# Antibody substitutions against a TUDOR domain-containing protein from Hypsibioidea

The target's only tryptophan lay on a strand in the binding site, beside a leucine and a methionine. The target was the hypervirulence associated protein TUDOR domain-containing protein from Hypsibioidea, possibly a single domain of it, and the binder was an antibody Fv.

Target: MSESAASAAETTLWMKEKTEVKDGKKIHTLEKETVGPDGVSMLHTEKQKTYIDKDGHEHTEVKSKTKPIYD

Starting Fv: VH: EVQLVESGGSVVQPGRALRLSCAASGIALSTYGSYWVRQAPGKGLEWLGYIRGYTNGKYYADSVKGRFTISRDNSKNTLYLQMNSLRIEDTAVYYCAKEYYESSPPLTFNMVWGQGTTVTVSS VL: QSVLTQPRSVSGSPGQSVTISCTGTSSDVGKISPISWYQQHPGKAPKFMIYDDSNRASGVPDRFSGSKSGNTASLIISGLQAEDEADYYCSSFNDERKMVFGGGTQLTVL

This is the structural model for those sequences.
Amino acid sequence: MSESAASAAETTLWMKEKTEVKDGKKIHTLEKETVGPDGVSMLHTEKQKTYIDKDGHEHTEVKSKTKPIYD
Amino acid sequence: EVQLVESGGSVVQPGRALRLSCAASGIALSTYGSYWVRQAPGKGLEWLGYIRGYTNGKYYADSVKGRFTISRDNSKNTLYLQMNSLRIEDTAVYYCAKEYYESSPPLTFNMVWGQGTTVTVSS
Amino acid sequence: QSVLTQPRSVSGSPGQSVTISCTGTSSDVGKISPISWYQQHPGKAPKFMIYDDSNRASGVPDRFSGSKSGNTASLIISGLQAEDEADYYCSSFNDERKMVFGGGTQLTVL
Repeated sequence: MSESAASAAETTLWMKEKTEVKDGKKIHTLEKETVGPDGVSMLHTEKQKTYIDKDGHEHTEVKSKTKPIYD
Repeated sequence: EVQLVESGGSVVQPGRALRLSCAASGIALSTYGSYWVRQAPGKGLEWLGYIRGYTNGKYYADSVKGRFTISRDNSKNTLYLQMNSLRIEDTAVYYCAKEYYESSPPLTFNMVWGQGTTVTVSS
Repeated sequence: QSVLTQPRSVSGSPGQSVTISCTGTSSDVGKISPISWYQQHPGKAPKFMIYDDSNRASGVPDRFSGSKSGNTASLIISGLQAEDEADYYCSSFNDERKMVFGGGTQLTVL
């Protein structure tokens, strides 16, 4: 596994999370800003939505996004 | 060698303005982020603000928002702190600091600080 | 204004270990956001010591280490030396993307 060496290439500057219930759905959001040796700040966002469908089944949807920060 | 040198500290009366400079060498201020931090006599460190190197994204402490402005001149590799409406409680040593990655392996994250410039606000 | 609480002072003898704590007092500051540590000798600028909770900055001796558990970060200094006598600050970001410092801890080496 070649993956672990890359972990030294980024530093997390800040991280925050939020959990809320909206329209009967549980929404969890994680945000963090990282910077690597190229000097570019990246915003990482993960949103997780958990709900019960009309048949009574629990569902969890996860969306993740990583992009350069442009102000 | 990454080095920061602050300048512009002075004795001024309340209500006046002052501009501090932070000249950088060994790294471009257009990369990574930069900070202003102050320390009142006998007190701890107080963060004032941050500017992103790649963009001009800026964040300020509530205590100075609206009175202090951070700017950067990439051609001079210099960071500025414009301080308006100075108050006696703004008396402090003012530091700039710069985050960066070392350019040689291992690529380690670091932060360098200047030695500070002193601002005294008194009547 | 600080939401990071540090003891005002700690002390230790040469060769011993000391721990300096840094605890968030409200919201999630320091709980999930990474903690950094700085050393400051009298009359000098701060020195960057630890970042991302536990990573040593370049040139920082191995006897300095950092950890975080829940809402409390710790700076551990083993093999205490006279030159370690200094003020130590932790920092993190609050939930408004604003950096905060702890109040600082004065380490005395007896």

Structures and outcomes alike were computed for the modelled interface, and none was measured. Antibody residues carry H: or L: and are numbered sequentially along each chain, whereas target residues have no prefix. Each round was built on and compared with the current lead, initially the starting Fv.

## Round 1: H:Y101→P and L:S33→K

This pair was predicted to bind far more weakly and gave no reliable pose. H:Y101, in CDR-H3, had hydrogen-bonded to E10 and T11 and packed against V35, G36 and P37, while L:S33 had bonded to the M15 backbone. Proline offered neither the ring's reach nor its hydroxyl.

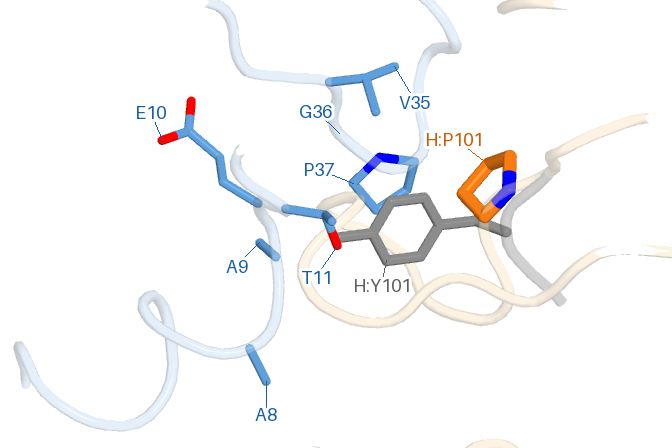
H:Y101→P near T11, V35 and P37, overlaid on the earlier pose, with the old side chain gray, the new orange and the target blue. Here and below, any dashes link polar atoms that lie close in one sampled model; the text follows the consensus of the predictions, so the two can differ.

## Round 2: H:Y101→E and L:P34→S

Predicted binding was much weaker, with no dependable placement. Glutamate may have suited the neighbourhood of acidic E10 poorly, and serine removed a CDR-L1 proline that had rested on T12, L13 and W14.

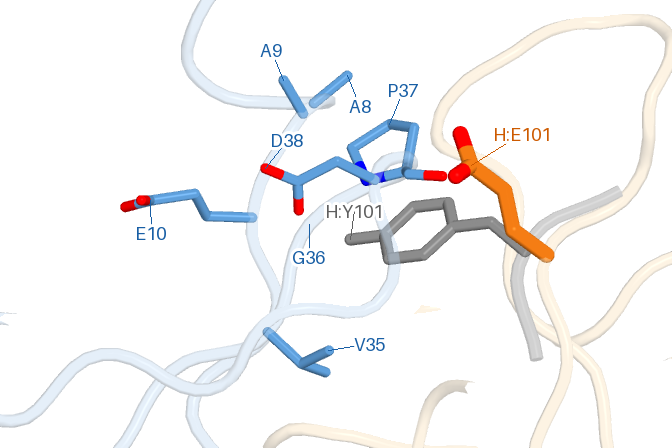
H:Y101→E near E10, P37 and D38, overlaid on the earlier pose.

## Round 3: H:F109→Q and L:F93→I

Replacing both phenylalanines sharply weakened predicted binding and left the pose uncertain. H:F109 had covered T11 and V35, and L:F93 had covered L13 and W14. Lost nonpolar packing was a plausible cause, though neither change was isolated.

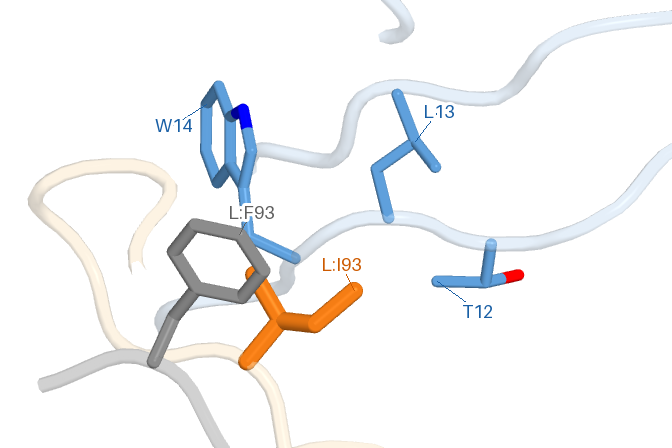
L:F93→I beside T12, L13 and W14.

## Round 4: H:Y54→M, H:Y101→M and L:R97→H

The triple variant was predicted to bind far more weakly and could not be placed confidently. H:Y54 had lain against V40 and Y70, and L:R97 against W14. At H:101, methionine retained nonpolar character but lacked a flat ring and a hydrogen-bond donor.

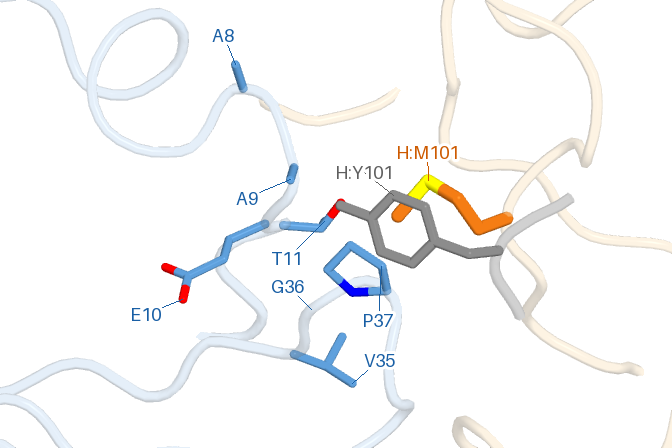
H:Y101→M near T11, V35 and P37.

## Round 5: H:R52→Y and H:G57→D

These CDR-H2 substitutions greatly weakened predicted binding, and no trustworthy pose emerged. H:R52 had formed salt bridges with E33 and D71, and the H:G57 backbone had bonded to D71. Removing a positive charge and adding a negative one probably disfavored this acidic patch.

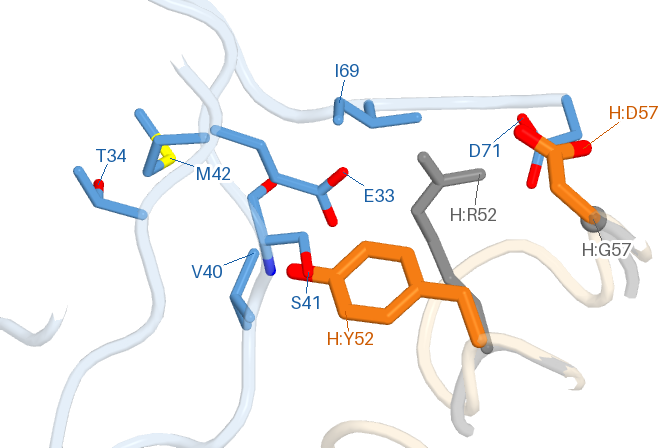
H:R52→Y and H:G57→D near E33, I69 and D71, overlaid on the earlier pose.

## Round 6: H:T55→K, L:F93→L and L:R97→K

The variant was predicted to bind more weakly, its pose unresolved. H:T55 had packed on Y70 and hydrogen-bonded to D71, a fit the longer lysine may not have reproduced. Both CDR-L3 changes altered side chains that had touched W14.

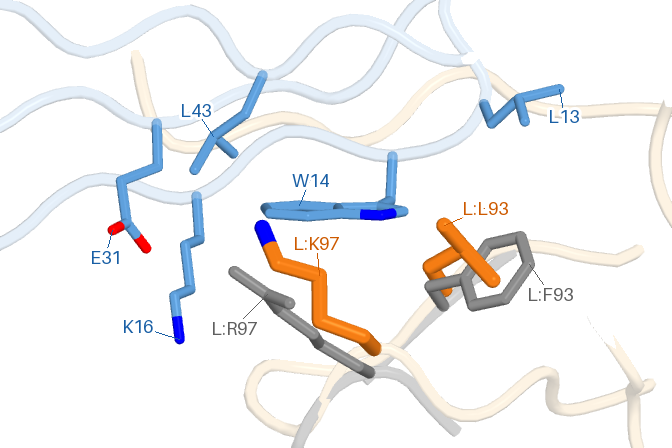
L:R97→K and L:F93→L near L13, W14 and E31, overlaid on the earlier pose.

## Round 7: H:T55→S and L:D28→K

Much weaker binding was predicted, without a credible pose. Serine kept a hydroxyl but lost the methyl group of H:T55 near Y70, and lysine reversed a charge that had only grazed E17. These contacts did not explain so large a loss.

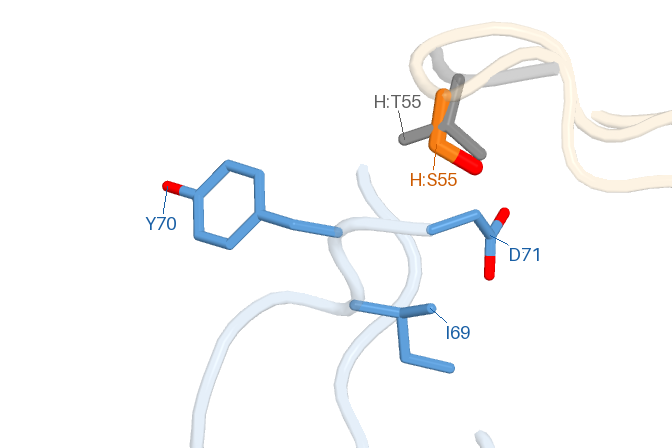
H:T55→S near I69, Y70 and D71, overlaid on the earlier pose.

## Round 8: H:Y101→S and L:D95→L

The pair was expected to bind far more weakly and yielded no firm pose. Serine was probably too short to span from T11 to P37 as tyrosine had. Leucine removed a negative charge that had only brushed K16.

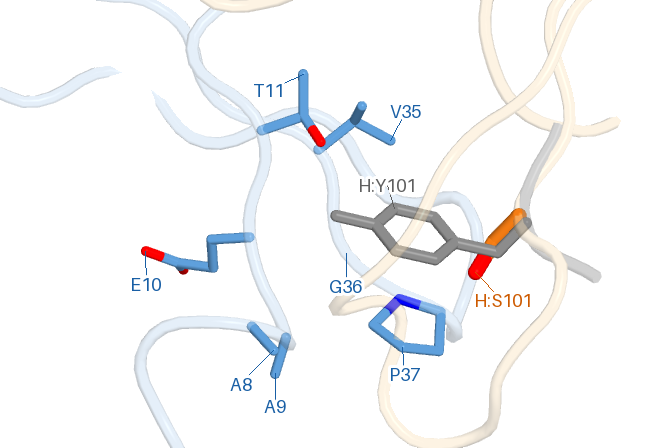
H:Y101→S near T11, V35 and P37, overlaid on the earlier pose.

## Round 9: H:Y101→R and L:Y51→T

Predicted binding weakened, and the placement was unreliable. Arginine had length and hydrogen-bond donors but no aromatic ring to lay against G36 and P37. Threonine also shortened a framework residue that had packed on T11.

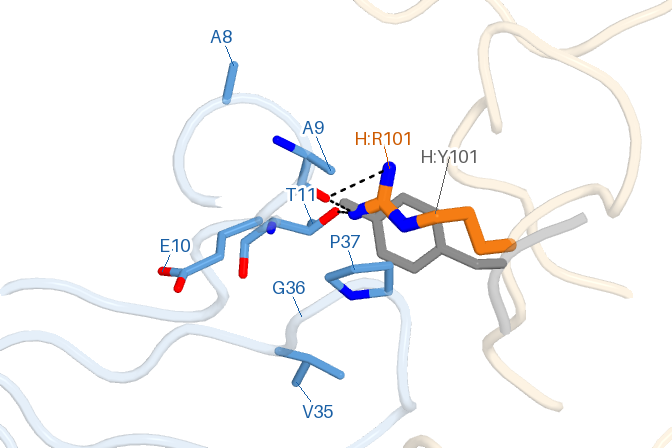
H:Y101→R near E10, G36 and P37.

## Round 10: H:Y54→R and H:G57→Y

This variant was predicted to bind more tightly and became the current lead. H:R54 kept the V40 contact but lost Y70, while H:Y57 packed on D71 in place of glycine's backbone hydrogen bond. Nearby acidic residues may have favored arginine, although it formed no salt bridge. Elsewhere, H:Y101 gained a bond to the V35 backbone and stopped packing on E10.

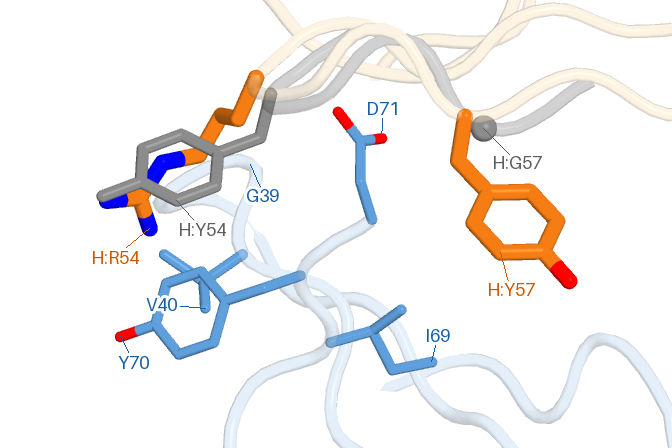
H:Y54→R and H:G57→Y beside V40, Y70 and D71.

## Round 11: H:R52→L and H:F109→Y

The pair was predicted to bind far more weakly than the current lead. Leucine still packed on I69 but lost the E33 salt bridge, suggesting that packing alone was insufficient there. H:Y109 kept T11 and V35 but lost L13, and H:Y57 no longer met D71.

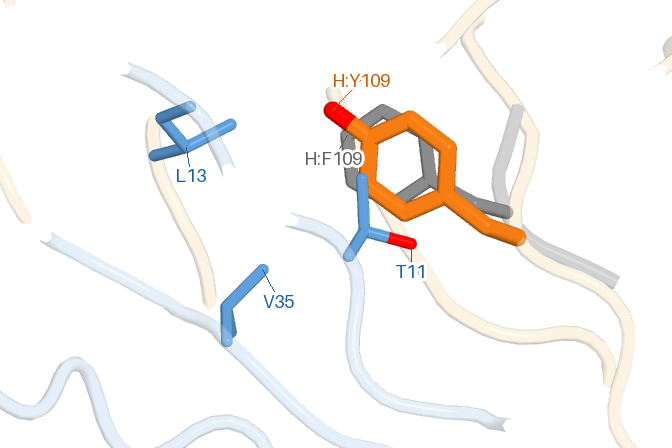
H:F109→Y beside T11, L13 and V35.

## Round 12: L:Y51→E and L:R97→Y

Predicted binding fell steeply, leaving no convincing pose. In the current lead, L:R97 had packed on W14 and paired with E31, despite lying near positively charged K16. Tyrosine could not keep that salt bridge, and glutamate removed the L:Y51 ring from T11.

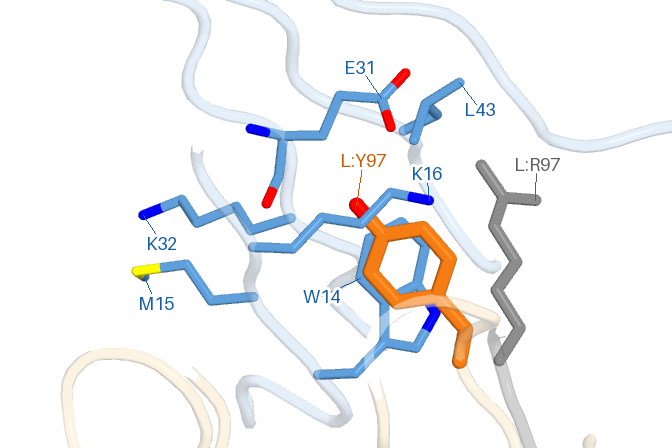
L:R97→Y near W14, K16 and E31, overlaid on the earlier pose.

## Round 13: H:L107→Y and L:D52→F

With both aromatic rings added, the Fv was expected to bind much more weakly, and its position was uncertain. H:L107 had packed on P37, while L:D52 had sat at the edge of T11 and T12. The larger side chains may have crowded these spots.

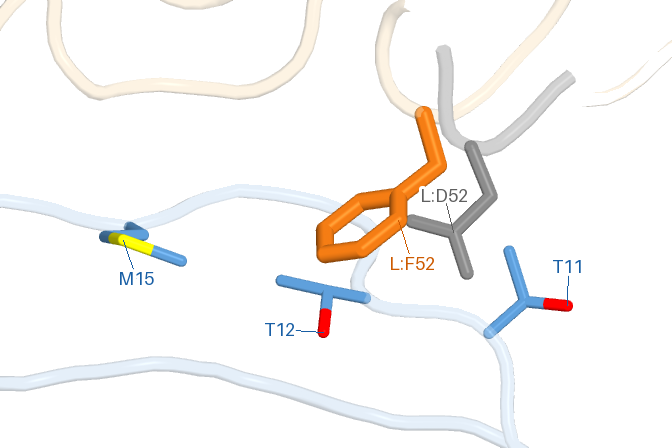
L:D52→F near T11, T12 and M15.

## Round 14: H:R54→W, H:F109→I and L:S33→L

Far weaker binding was predicted, with no settled pose. The changes removed the arginine beside V40, the ring covering T11, L13 and V35, and the small polar residue bonded to the M15 backbone. Any of these could have contributed.

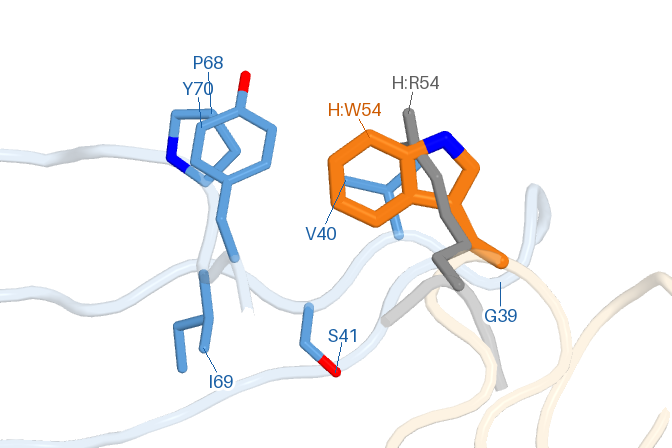
H:R54→W near V40, I69 and Y70.

## Round 15: H:Y59→N and H:Y101→W

The variant was predicted to bind more tightly, and both substitutions passed into the current lead. H:W101 gave up tyrosine's hydrogen bonds to A9 and T11, but packed across A9, E10, T11, G36 and P37 and bonded to the V35 and G36 backbone. L:D52 gained a bond to T11, while H:F109 lost V35. The broader ring was the likelier contributor, since neither residue at H:59 steadily touched the target.

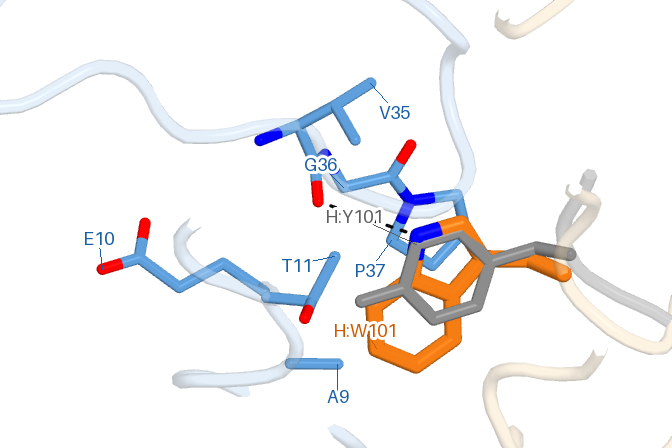
H:Y101→W beside T11, V35, G36 and P37.

## Round 16: H:Y32→L, H:Y100→F and H:L107→G

These substitutions weakened predicted binding. In CDR-H1, leucine kept V35 and G39 but lost tyrosine's packing and backbone bond to P37. H:G107 also lost P37, and H:W101 lost its bond to V35. H:100 made no steady contact either way, so uncovering the P37 loop seemed the likeliest cause.

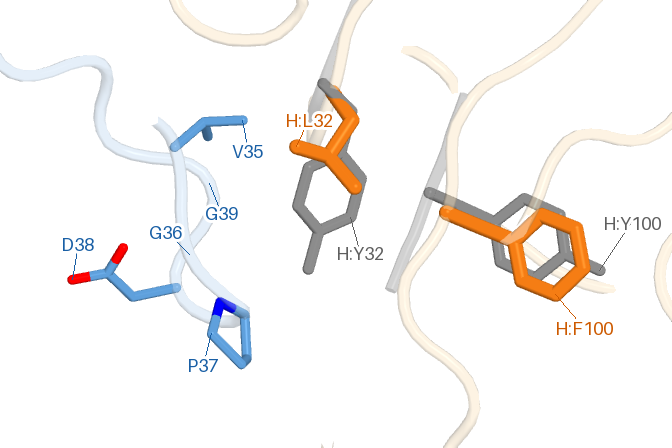
H:Y32→L and H:Y100→F near V35, P37 and G39.

## Round 17: H:S30→N, L:F93→Q and L:D95→E

The triple variant was predicted to bind more tightly and became the current lead. Glutamate, one carbon longer than aspartate, packed on W14 and K16 and formed a salt bridge with K16. L:D28 also gained contacts with K16 and the E17 backbone. These gains may have outweighed the retreat of L:Q93 from L13 and W14 and of L:R97 from W14. H:30 remained out of steady contact.

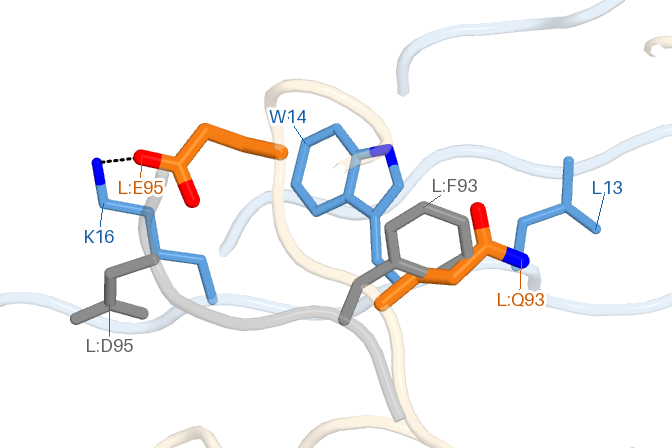
L:D95→E and L:F93→Q beside L13, W14 and K16, with the old binder overlaid on the new pose.

## The resulting design

The best design was that of round 17, carrying H:S30→N, H:Y54→R, H:G57→Y, H:Y59→N, H:Y101→W, L:F93→Q and L:D95→E. It was predicted to bind far more tightly than the starting Fv, with moderate confidence in its interface.

Final Fv: VH: EVQLVESGGSVVQPGRALRLSCAASGIALNTYGSYWVRQAPGKGLEWLGYIRGRTNYKNYADSVKGRFTISRDNSKNTLYLQMNSLRIEDTAVYYCAKEYWESSPPLTFNMVWGQGTTVTVSS VL: QSVLTQPRSVSGSPGQSVTISCTGTSSDVGKISPISWYQQHPGKAPKFMIYDDSNRASGVPDRFSGSKSGNTASLIISGLQAEDEADYYCSSQNEERKMVFGGGTQLTVL

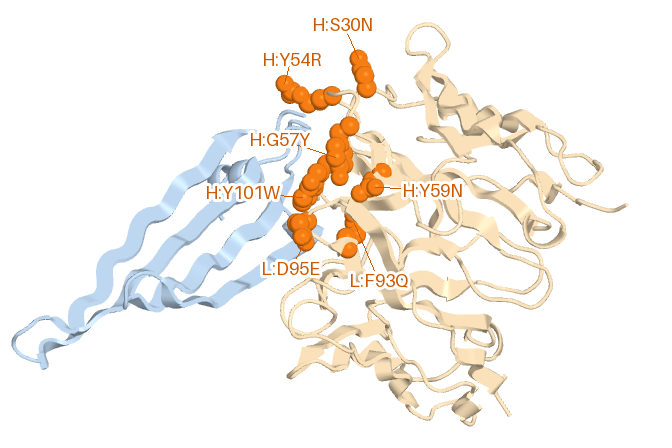
The whole final complex, with the target pale blue, the binder pale orange and side chains differing from the start as orange spheres.

## What the predictions favored

Every round combined substitutions, so preferences at single positions remained inferences. The predictions favored a large aromatic with a hydrogen-bond donor at H:101, lying between T11 and the V35–P37 segment. Around it, H:Y32 and H:L107 held the P37 loop, while the rings of H:F109 and L:Y51 covered T11.

On the acidic side, they favored arginine at H:52 for E33 and threonine at H:55 for Y70 and D71, with arginine accepted at H:54. Along the W14 strand, they favored compact L:S33 and L:P34, glutamate at L:95 to reach K16, and arginine at L:97, which finally paired with E33. A ring at L:93 was dispensable in that setting.

The changes to avoid, as far as these combinations showed, were nonaromatic residues at H:101, loss of the salt-bridging arginines, reduced packing around P37, and aromatic bulk at H:107 together with L:52.